Student: A tyrosine sits on a helix at this site, flanked by valines and an aspartate. The target is a Flowering-promoting factor 1-like protein from Malvaceae: MAGVWVFNNGVYRLENSLRRRVLVHLPSGEVVSSYSSLERILRGLGWERYYGGDPDLYQFHKHSSIDLISLPKDFSKFCSVHMYDIVVKNPNVFHVRDM

The starting design is a 76-residue minibinder: QEELEEELEEELEEEEEELEELLKKKFKNDADFIKEKYSKIEKDPKELEEFFKQAYKNLEEGYDEILEKAKKNLKQ

A model of the two together, with the target as the first chain:
């Protein structure tokens, strides 16, 4: 599925590539479509909410780990950067793919 | 045709810059968390210094990996 060029104020912008990524939980095959689903999956992996950081972020940590997951509170801003961060911090559990 | 290719390259550069900016903020959050969580541990100062050095190096490697993957996706 190719990207779509969007014309705005005399500038073409490749629109489709940023919106077409989804995070998949490999053991279940579930596409993460909400933060409530993501939180359930992360808690099953040992992650807990972290409130000691930035109050404008949706953050998780593991008790005995240096890893922090930091997400925008608005799920519509959840993008490939956040998805790959989750993949790196949970080896062999998640995959990022095109919609 | 040559102008269209130039505009595509500029758009890709802008999106790569946006990815880099987002990852810099993420790196800062991770680095601040490591400092807060582990700066209060009573350990030999040299061991603690080496721990932070290694932890920040691991963060940098993860950042580079994420950036590389995100940039590859932009070109597909």
């Amino acid at each position: 599925m190719a990207g779509v060029w969007v014309f705005n104020n005399g500038v073409y912008r490749l629109e489709n590539s940023l919106r077409r990524r989804v995070l998949v939980h490999l053991p279940s095959g579930e596409v993460v479509s909400s933060y409530s689903s993501l939180e359930r999956i992360l808690r099953g992996l040992g992650w807990e909410r972290y409130y000691g950081g930035d109050p404008d972020l949706y953050q998780f940590h593991k008790h005995s780990s240096i890893d922090l997951i930091s997400l925008p509170k608005d799920f519509s801003k959840f993008c490939s950067v956040h998805m790959y961060d989750i993949v790196v911090k949970n080896p062999n559990v998640f995959h990022v793919r095109d919609m | 045709q040559e102008e269209l290719e130039e505009e595509l390259e500029e758009e890709l550069e802008e999106e790569e810059e946006e990815l880099e900016e987002l990852l810099k903020k993420k790196f800062k959050n991770d680095a601040d968390f490591i400092k807060e969580k582990y700066s209060k541990i009573e350990k030999d100062p040299k061991e603690l210094e080496e721990f932070f050095k290694q932890a920040y190096k691991n963060l940098e490697e993860g950042y580079d990996e994420i950036l590389e993957k995100a940039k590859k996706n932009l070109k597909q």

Tutor: That is the target's Tyr84, which meets the binder's second helix. Every structure and binding outcome here is computed, and none is measured. The parent means the best design so far.

Student: Is the binder's Ile66→Glu mutant predicted to be stronger than the parent?

Tutor: No, weaker. Isoleucine packs against the target's Tyr84, Asp85 and Val88; glutamate holds no steady contact, and the pose shifts. A negative charge probably suits neither the nonpolar surface nor the nearby aspartate.

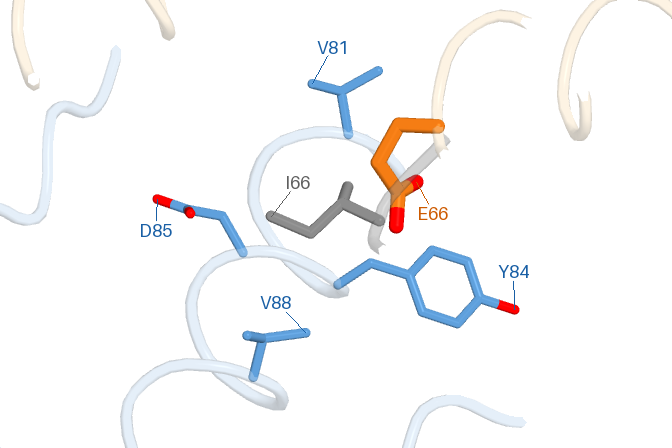
Ile66→Glu near target Tyr84, Asp85 and Val88, with the old side chain gray, the new orange and the target blue. Each close-up shows one of several predicted models, with close polar atoms joined by dashes; only those that persist from model to model count as bonds in the text.

Student: Is Leu23→Met bad news for predicted binding?

Tutor: Neither good nor bad. Both nonpolar side chains rest on the target's Val81, and the parent stays.

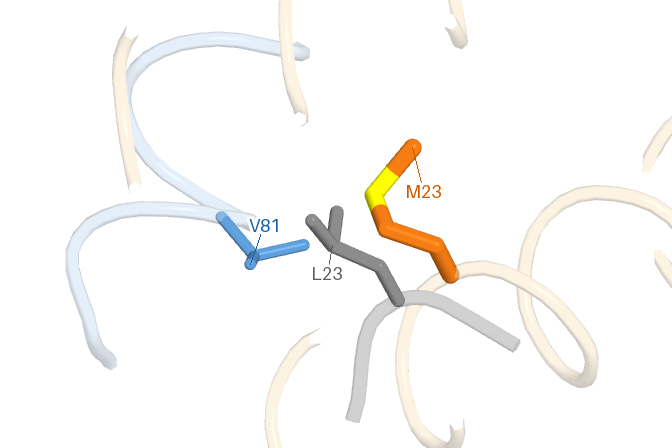
Leu23→Met beside target Val81.

Student: Which is modelled to bind more tightly, the parent or the mutant with Glu14→Gln, Asp30→Trp and Leu74→Tyr?

Tutor: The parent, by far. The mutant has no reliable pose to inspect. Tryptophan cannot replace Asp30's salt bridge to the target's Lys89, but any of the three substitutions could be responsible.

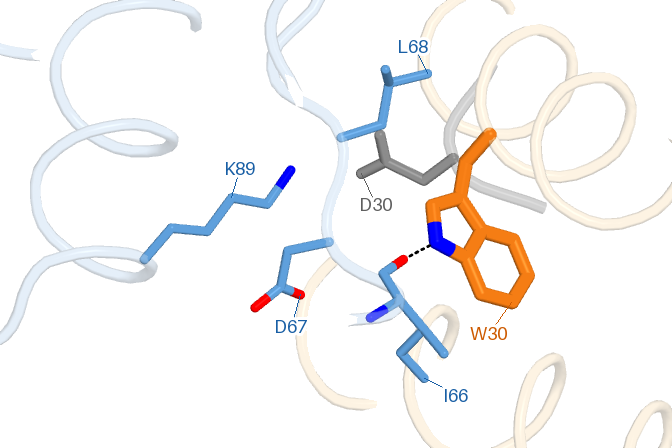
Asp30→Trp with target Asp67, Leu68 and Lys89.

Student: Do Gly62→Gln, Ala70→Thr and Gln76→Asn leave predicted binding better or worse?

Tutor: Better, so this becomes the parent. Gln62 reaches the target's Val88, which glycine does not, and Thr70 packs against Ser80, Val81 and Tyr84 where alanine makes only glancing contact. Asn76 has no steady partner. Fuller coverage of the target helix may explain the combined gain.

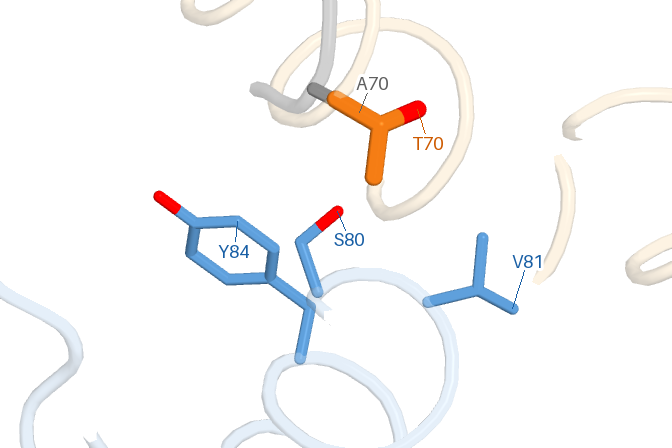
Ala70→Thr beside target Ser80, Val81 and Tyr84.

Student: Should Glu15→Ser, Ile34→Val and Glu65→Ser count as a predicted gain?

Tutor: No, they are neutral, and the parent stays. Binder position 15 is peripheral either way, Val34 keeps the contact with the target's Ile66, and Ser65 loosens the contact with its Val88.

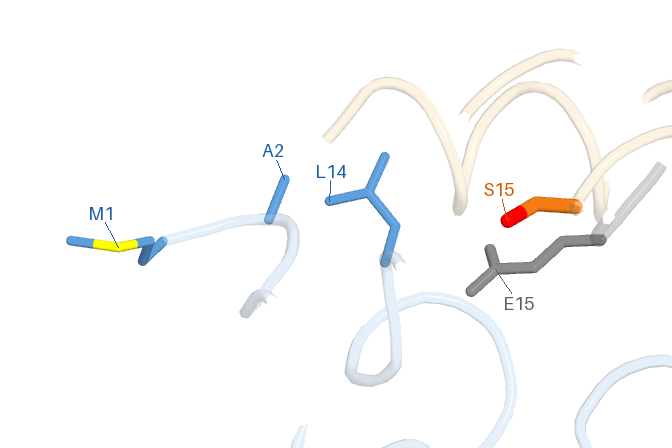
Glu15→Ser near target Met1 and Leu14.

Student: Is the Leu19→Val mutant computed to bind more strongly?

Tutor: Yes, and it is the new parent. Leucine here only grazes the target's Val81, whereas valine packs against both Val81 and Leu18. The shorter side chain seems to fit more snugly, although the binder's Thr70 loses its packing.

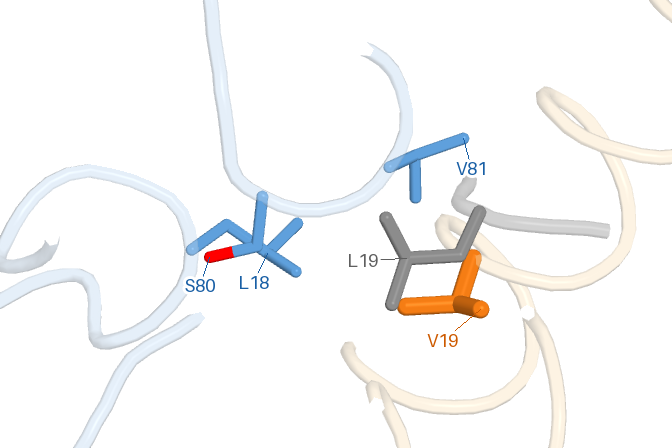
Leu19→Val beside target Leu18 and Val81.

Student: Are Leu8→Phe, Glu15→Ser and Ile66→Trp bad news in the prediction?

Tutor: Yes, very bad. Phe8 trades the target's Trp5 for Arg13 and Asn16, and Ser15 loses glutamate's hydrogen bonds to Ser17. Trp66 keeps isoleucine's partners, but the pose shifts. The added bulk may be displacing the binder.

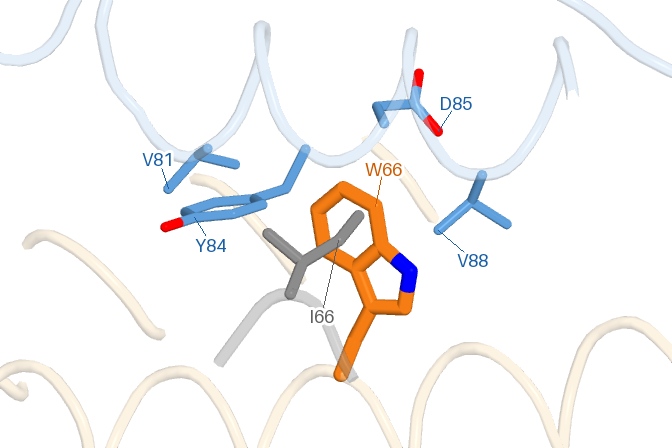
Ile66→Trp with target Val81, Tyr84, Asp85 and Val88.

Student: Compare Glu18→Leu, Asn29→Phe and Ile66→His with the parent. Which is expected to hold tighter?

Tutor: The parent, by a wide margin. In it, the binder's Glu18 touches the target's Leu18, Asn29 is marginal, and Ile66 lies against the target helix. A polar ring may fit poorly there, but the mutant's pose is too uncertain to tell.

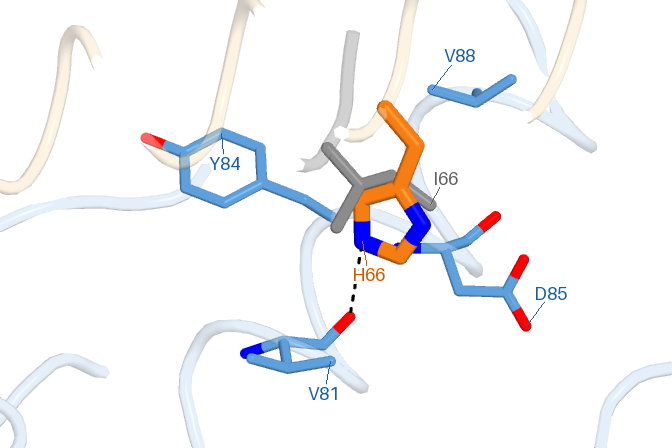
Ile66→His near target Val81, Tyr84, Asp85 and Val88.

Student: Is modelled binding better or worse with Leu22→Ile, Phe33→Tyr and Asn73→Ala?

Tutor: Better, and all three carry forward. Tyr33 keeps the ring's packing against the target's Tyr50, His61, Ile66 and Leu68, and adds a hydrogen bond to His61. Ile22 stays on Val81. Ala73 swaps a hydrogen bond to Tyr84 for packing, and its backbone bonds to Arg21. The new hydroxyl plausibly helps, but is not tested alone.

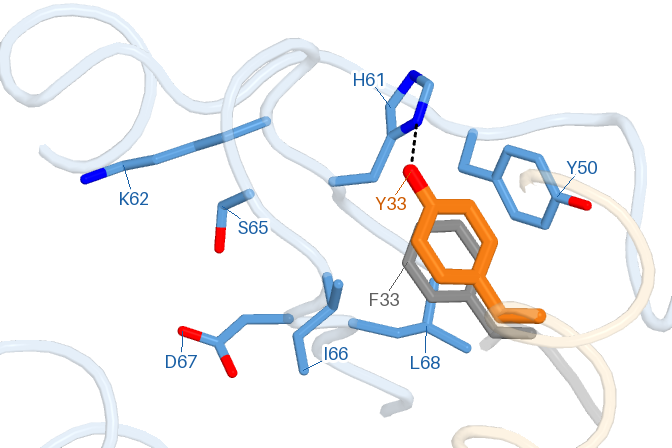
Phe33→Tyr among target Tyr50, His61, Ile66 and Leu68.

Student: Is the binder's Ile66→Thr a predicted gain of binding?

Tutor: No, it is neutral, so isoleucine stays. Threonine loses the target's Val88 but keeps Tyr84 and Asp85. Being uncharged and branched like isoleucine, it apparently covers enough of the surface.

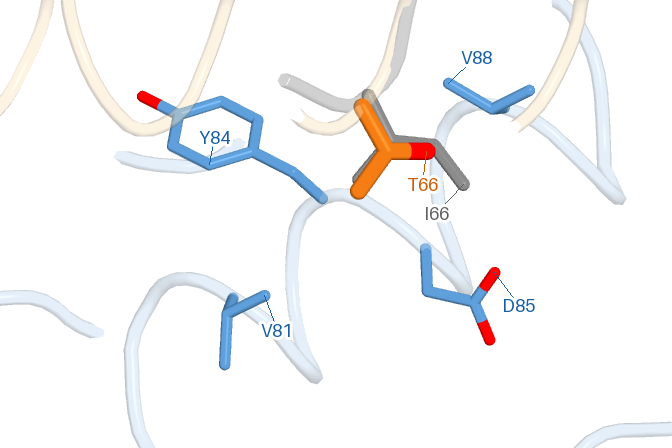
Ile66→Thr beside target Tyr84, Asp85 and Val88.

Student: Should the mutant with Val19→Trp, Asp30→Glu, Ile66→Val and Lys69→Ile be stronger?

Tutor: No, it is predicted to be far weaker. Trp19 still meets the target's Val81, Glu30 keeps the Lys89 salt bridge but nears the like-charged Asp85, and Val66 keeps its partners. Ile69 loses Val88, as does the binder's Gln62. Crowding by tryptophan is one possible cause.

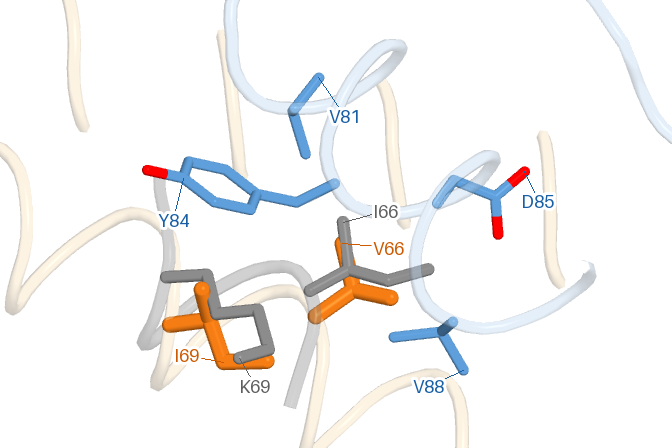
Ile66→Val and Lys69→Ile near target Tyr84, Asp85 and Val88.

Student: Do Glu15→Leu, Leu23→Ile, Tyr38→Leu and Lys75→Arg spell trouble for predicted binding?

Tutor: No, they are good news, and give a new parent. Leu15 packs on the target's Val11, whereas glutamate merely brushes Ser17. Ile23 keeps Val81, Leu38 gives up the target's Ile66, and position 75 remains unengaged. The new nonpolar contact may contribute, though the gain belongs to the set.

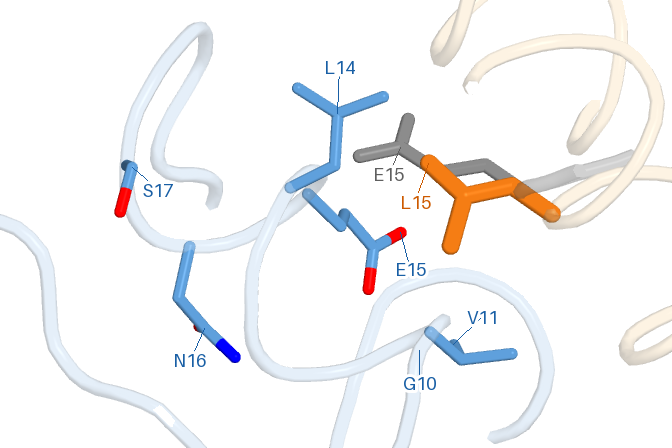
Glu15→Leu near target Val11, Leu14 and Ser17.

Student: Which should bind more tightly, the parent or Leu15→Asn with Val19→Tyr, Ala55→Leu and Thr70→Trp?

Tutor: The predictions strongly favor the parent. Asn15 leaves the target's Val11, and Trp70 loses Ser80 and Val81. Tyr19 still touches Val81 and Leu55 gains the target's Ile66, but the pose shifts. Two large rings may be too much around Val81.

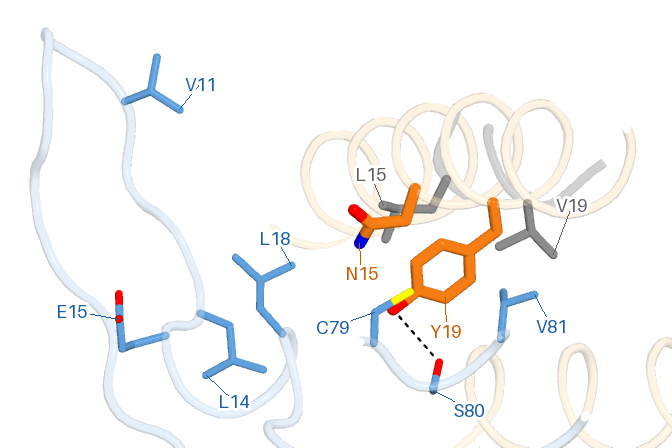
Val19→Tyr and Leu15→Asn near target Val11, Leu18 and Val81.

Student: Do Glu11→His, Glu18→Arg, Tyr63→Glu and Ala73→Leu leave the binder better or worse off?

Tutor: Much worse in the prediction. Arg18 loses the target's Val11, Glu63 loses tyrosine's hydrogen bond to Lys89, and His11 contacts nothing steadily. Leu73 packs on Arg21 and Tyr84 but lacks alanine's backbone hydrogen bond to Arg21. These losses may add up.

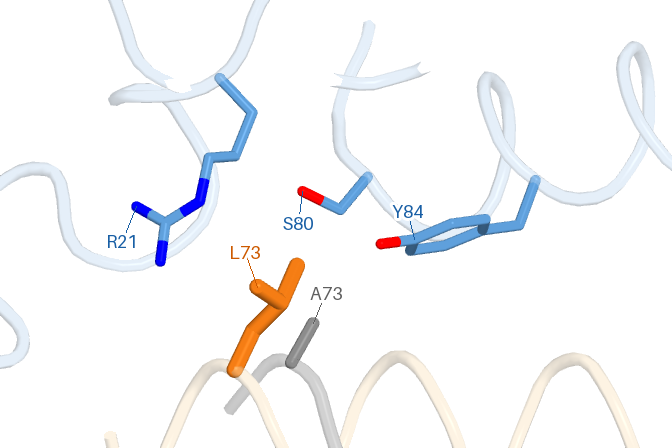
Ala73→Leu with target Arg21, Ser80 and Tyr84.

Student: Would Leu15→Ile, Lys26→Asn, Asp30→Glu and Asn76→Arg be a computed gain?

Tutor: No, neutral, and the parent stays. Ile15 loses the target's Val11. Asn26 loses the Asp85 salt bridge but still bonds to Ser70's backbone. Glu30 keeps Lys89 and adds a hydrogen bond to Leu68's backbone, though near the like-charged Asp67. Arg76 preserves the backbone bond to Arg19. Gains and losses seem to cancel.

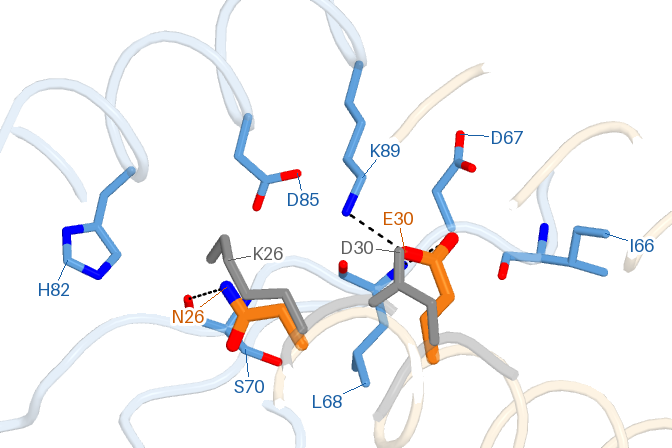
Asp30→Glu and Lys26→Asn near target Leu68, Ser70, Asp85 and Lys89.

Student: Is the mutant with Leu12→Arg, Glu18→Gln, Lys37→Ala and Tyr63→Phe predicted to be stronger?

Tutor: No, weaker. Alanine cannot make Lys37's hydrogen bonds to the backbone of the target's His63 and Ser65, and Phe63 lacks the hydroxyl that bonds to Lys89. Gln18 loses Val11, while position 12 stays out of contact. The missing hydrogen bonds are a likely cost.

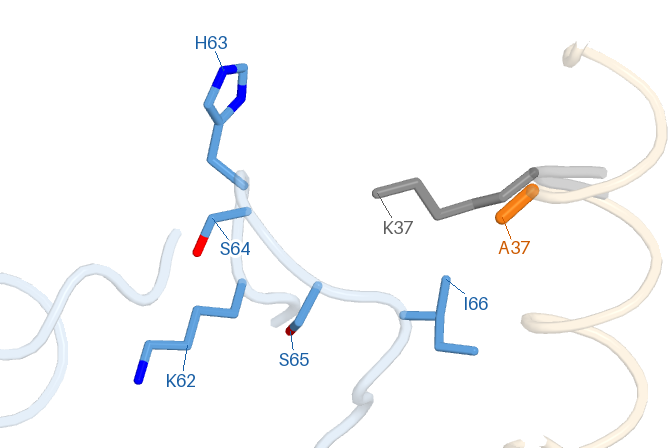
Lys37→Ala beside target His63, Ser65 and Ile66.

Student: Are Asn58→Ile, Ile66→Thr and Lys69→Leu bad news for modelled binding?

Tutor: Neither good nor bad. Ile58 only skims the target's Ile66, Thr66 again gives up Val88, and Leu69 rests on Tyr84 as lysine does.

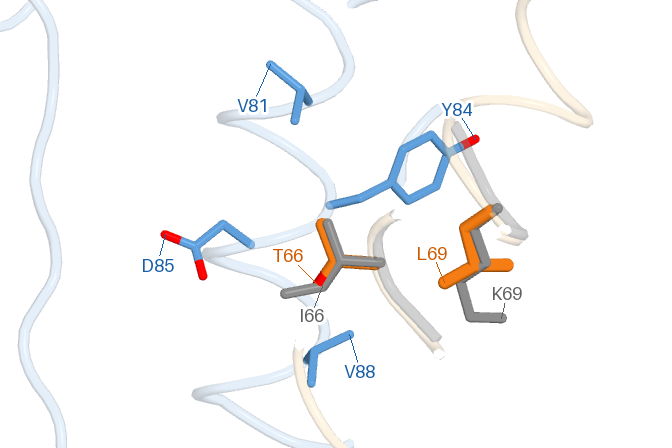
Ile66→Thr and Lys69→Leu near target Tyr84, Asp85 and Val88.

Student: Which design comes out best overall?

Tutor: The current parent, which last gained Leu15, Ile23, Leu38 and Arg75. It is predicted to bind far better than the start, with a confidently modelled interface: QEELEEELEEELEELEEEVEEIIKKKFKNDADYIKEKLSKIEKDPKELEEFFKQAYKNLEEQYDEILEKTKKALRN

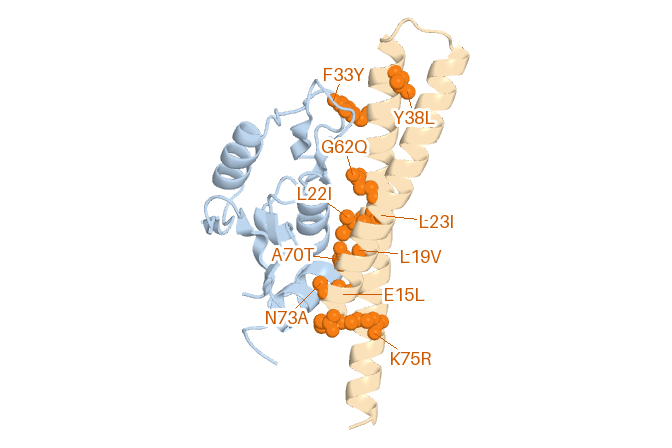
The final complex, with the target pale blue, the binder pale orange and side chains that differ from the start as orange spheres.

Student: So what does this target want from a binder?

Tutor: The predictions favor modest, uncharged side chains along its helix: binder Val19, Ile22, Ile23 and Thr70 around Val81, isoleucine or threonine at 66, and Ala73 against Tyr84, with Gln62 reaching Val88. At the other patch, the binder's Tyr33 lies among the target's Tyr50, His61, Ile66 and Leu68.

The favored design also has polar anchors: binder Lys37 to the target's loop backbone, Lys26 to Ser70 and Asp85, and Asp30 and Tyr63 to Lys89. Asn26 with Glu30 is tolerated in one combination.

The predictions argue against glutamate at binder position 66. Large rings at 19, 30, 66 or 70, and removing the hydrogen-bonding groups at 37 and 63, also look risky, though those changes appear only alongside other substitutions.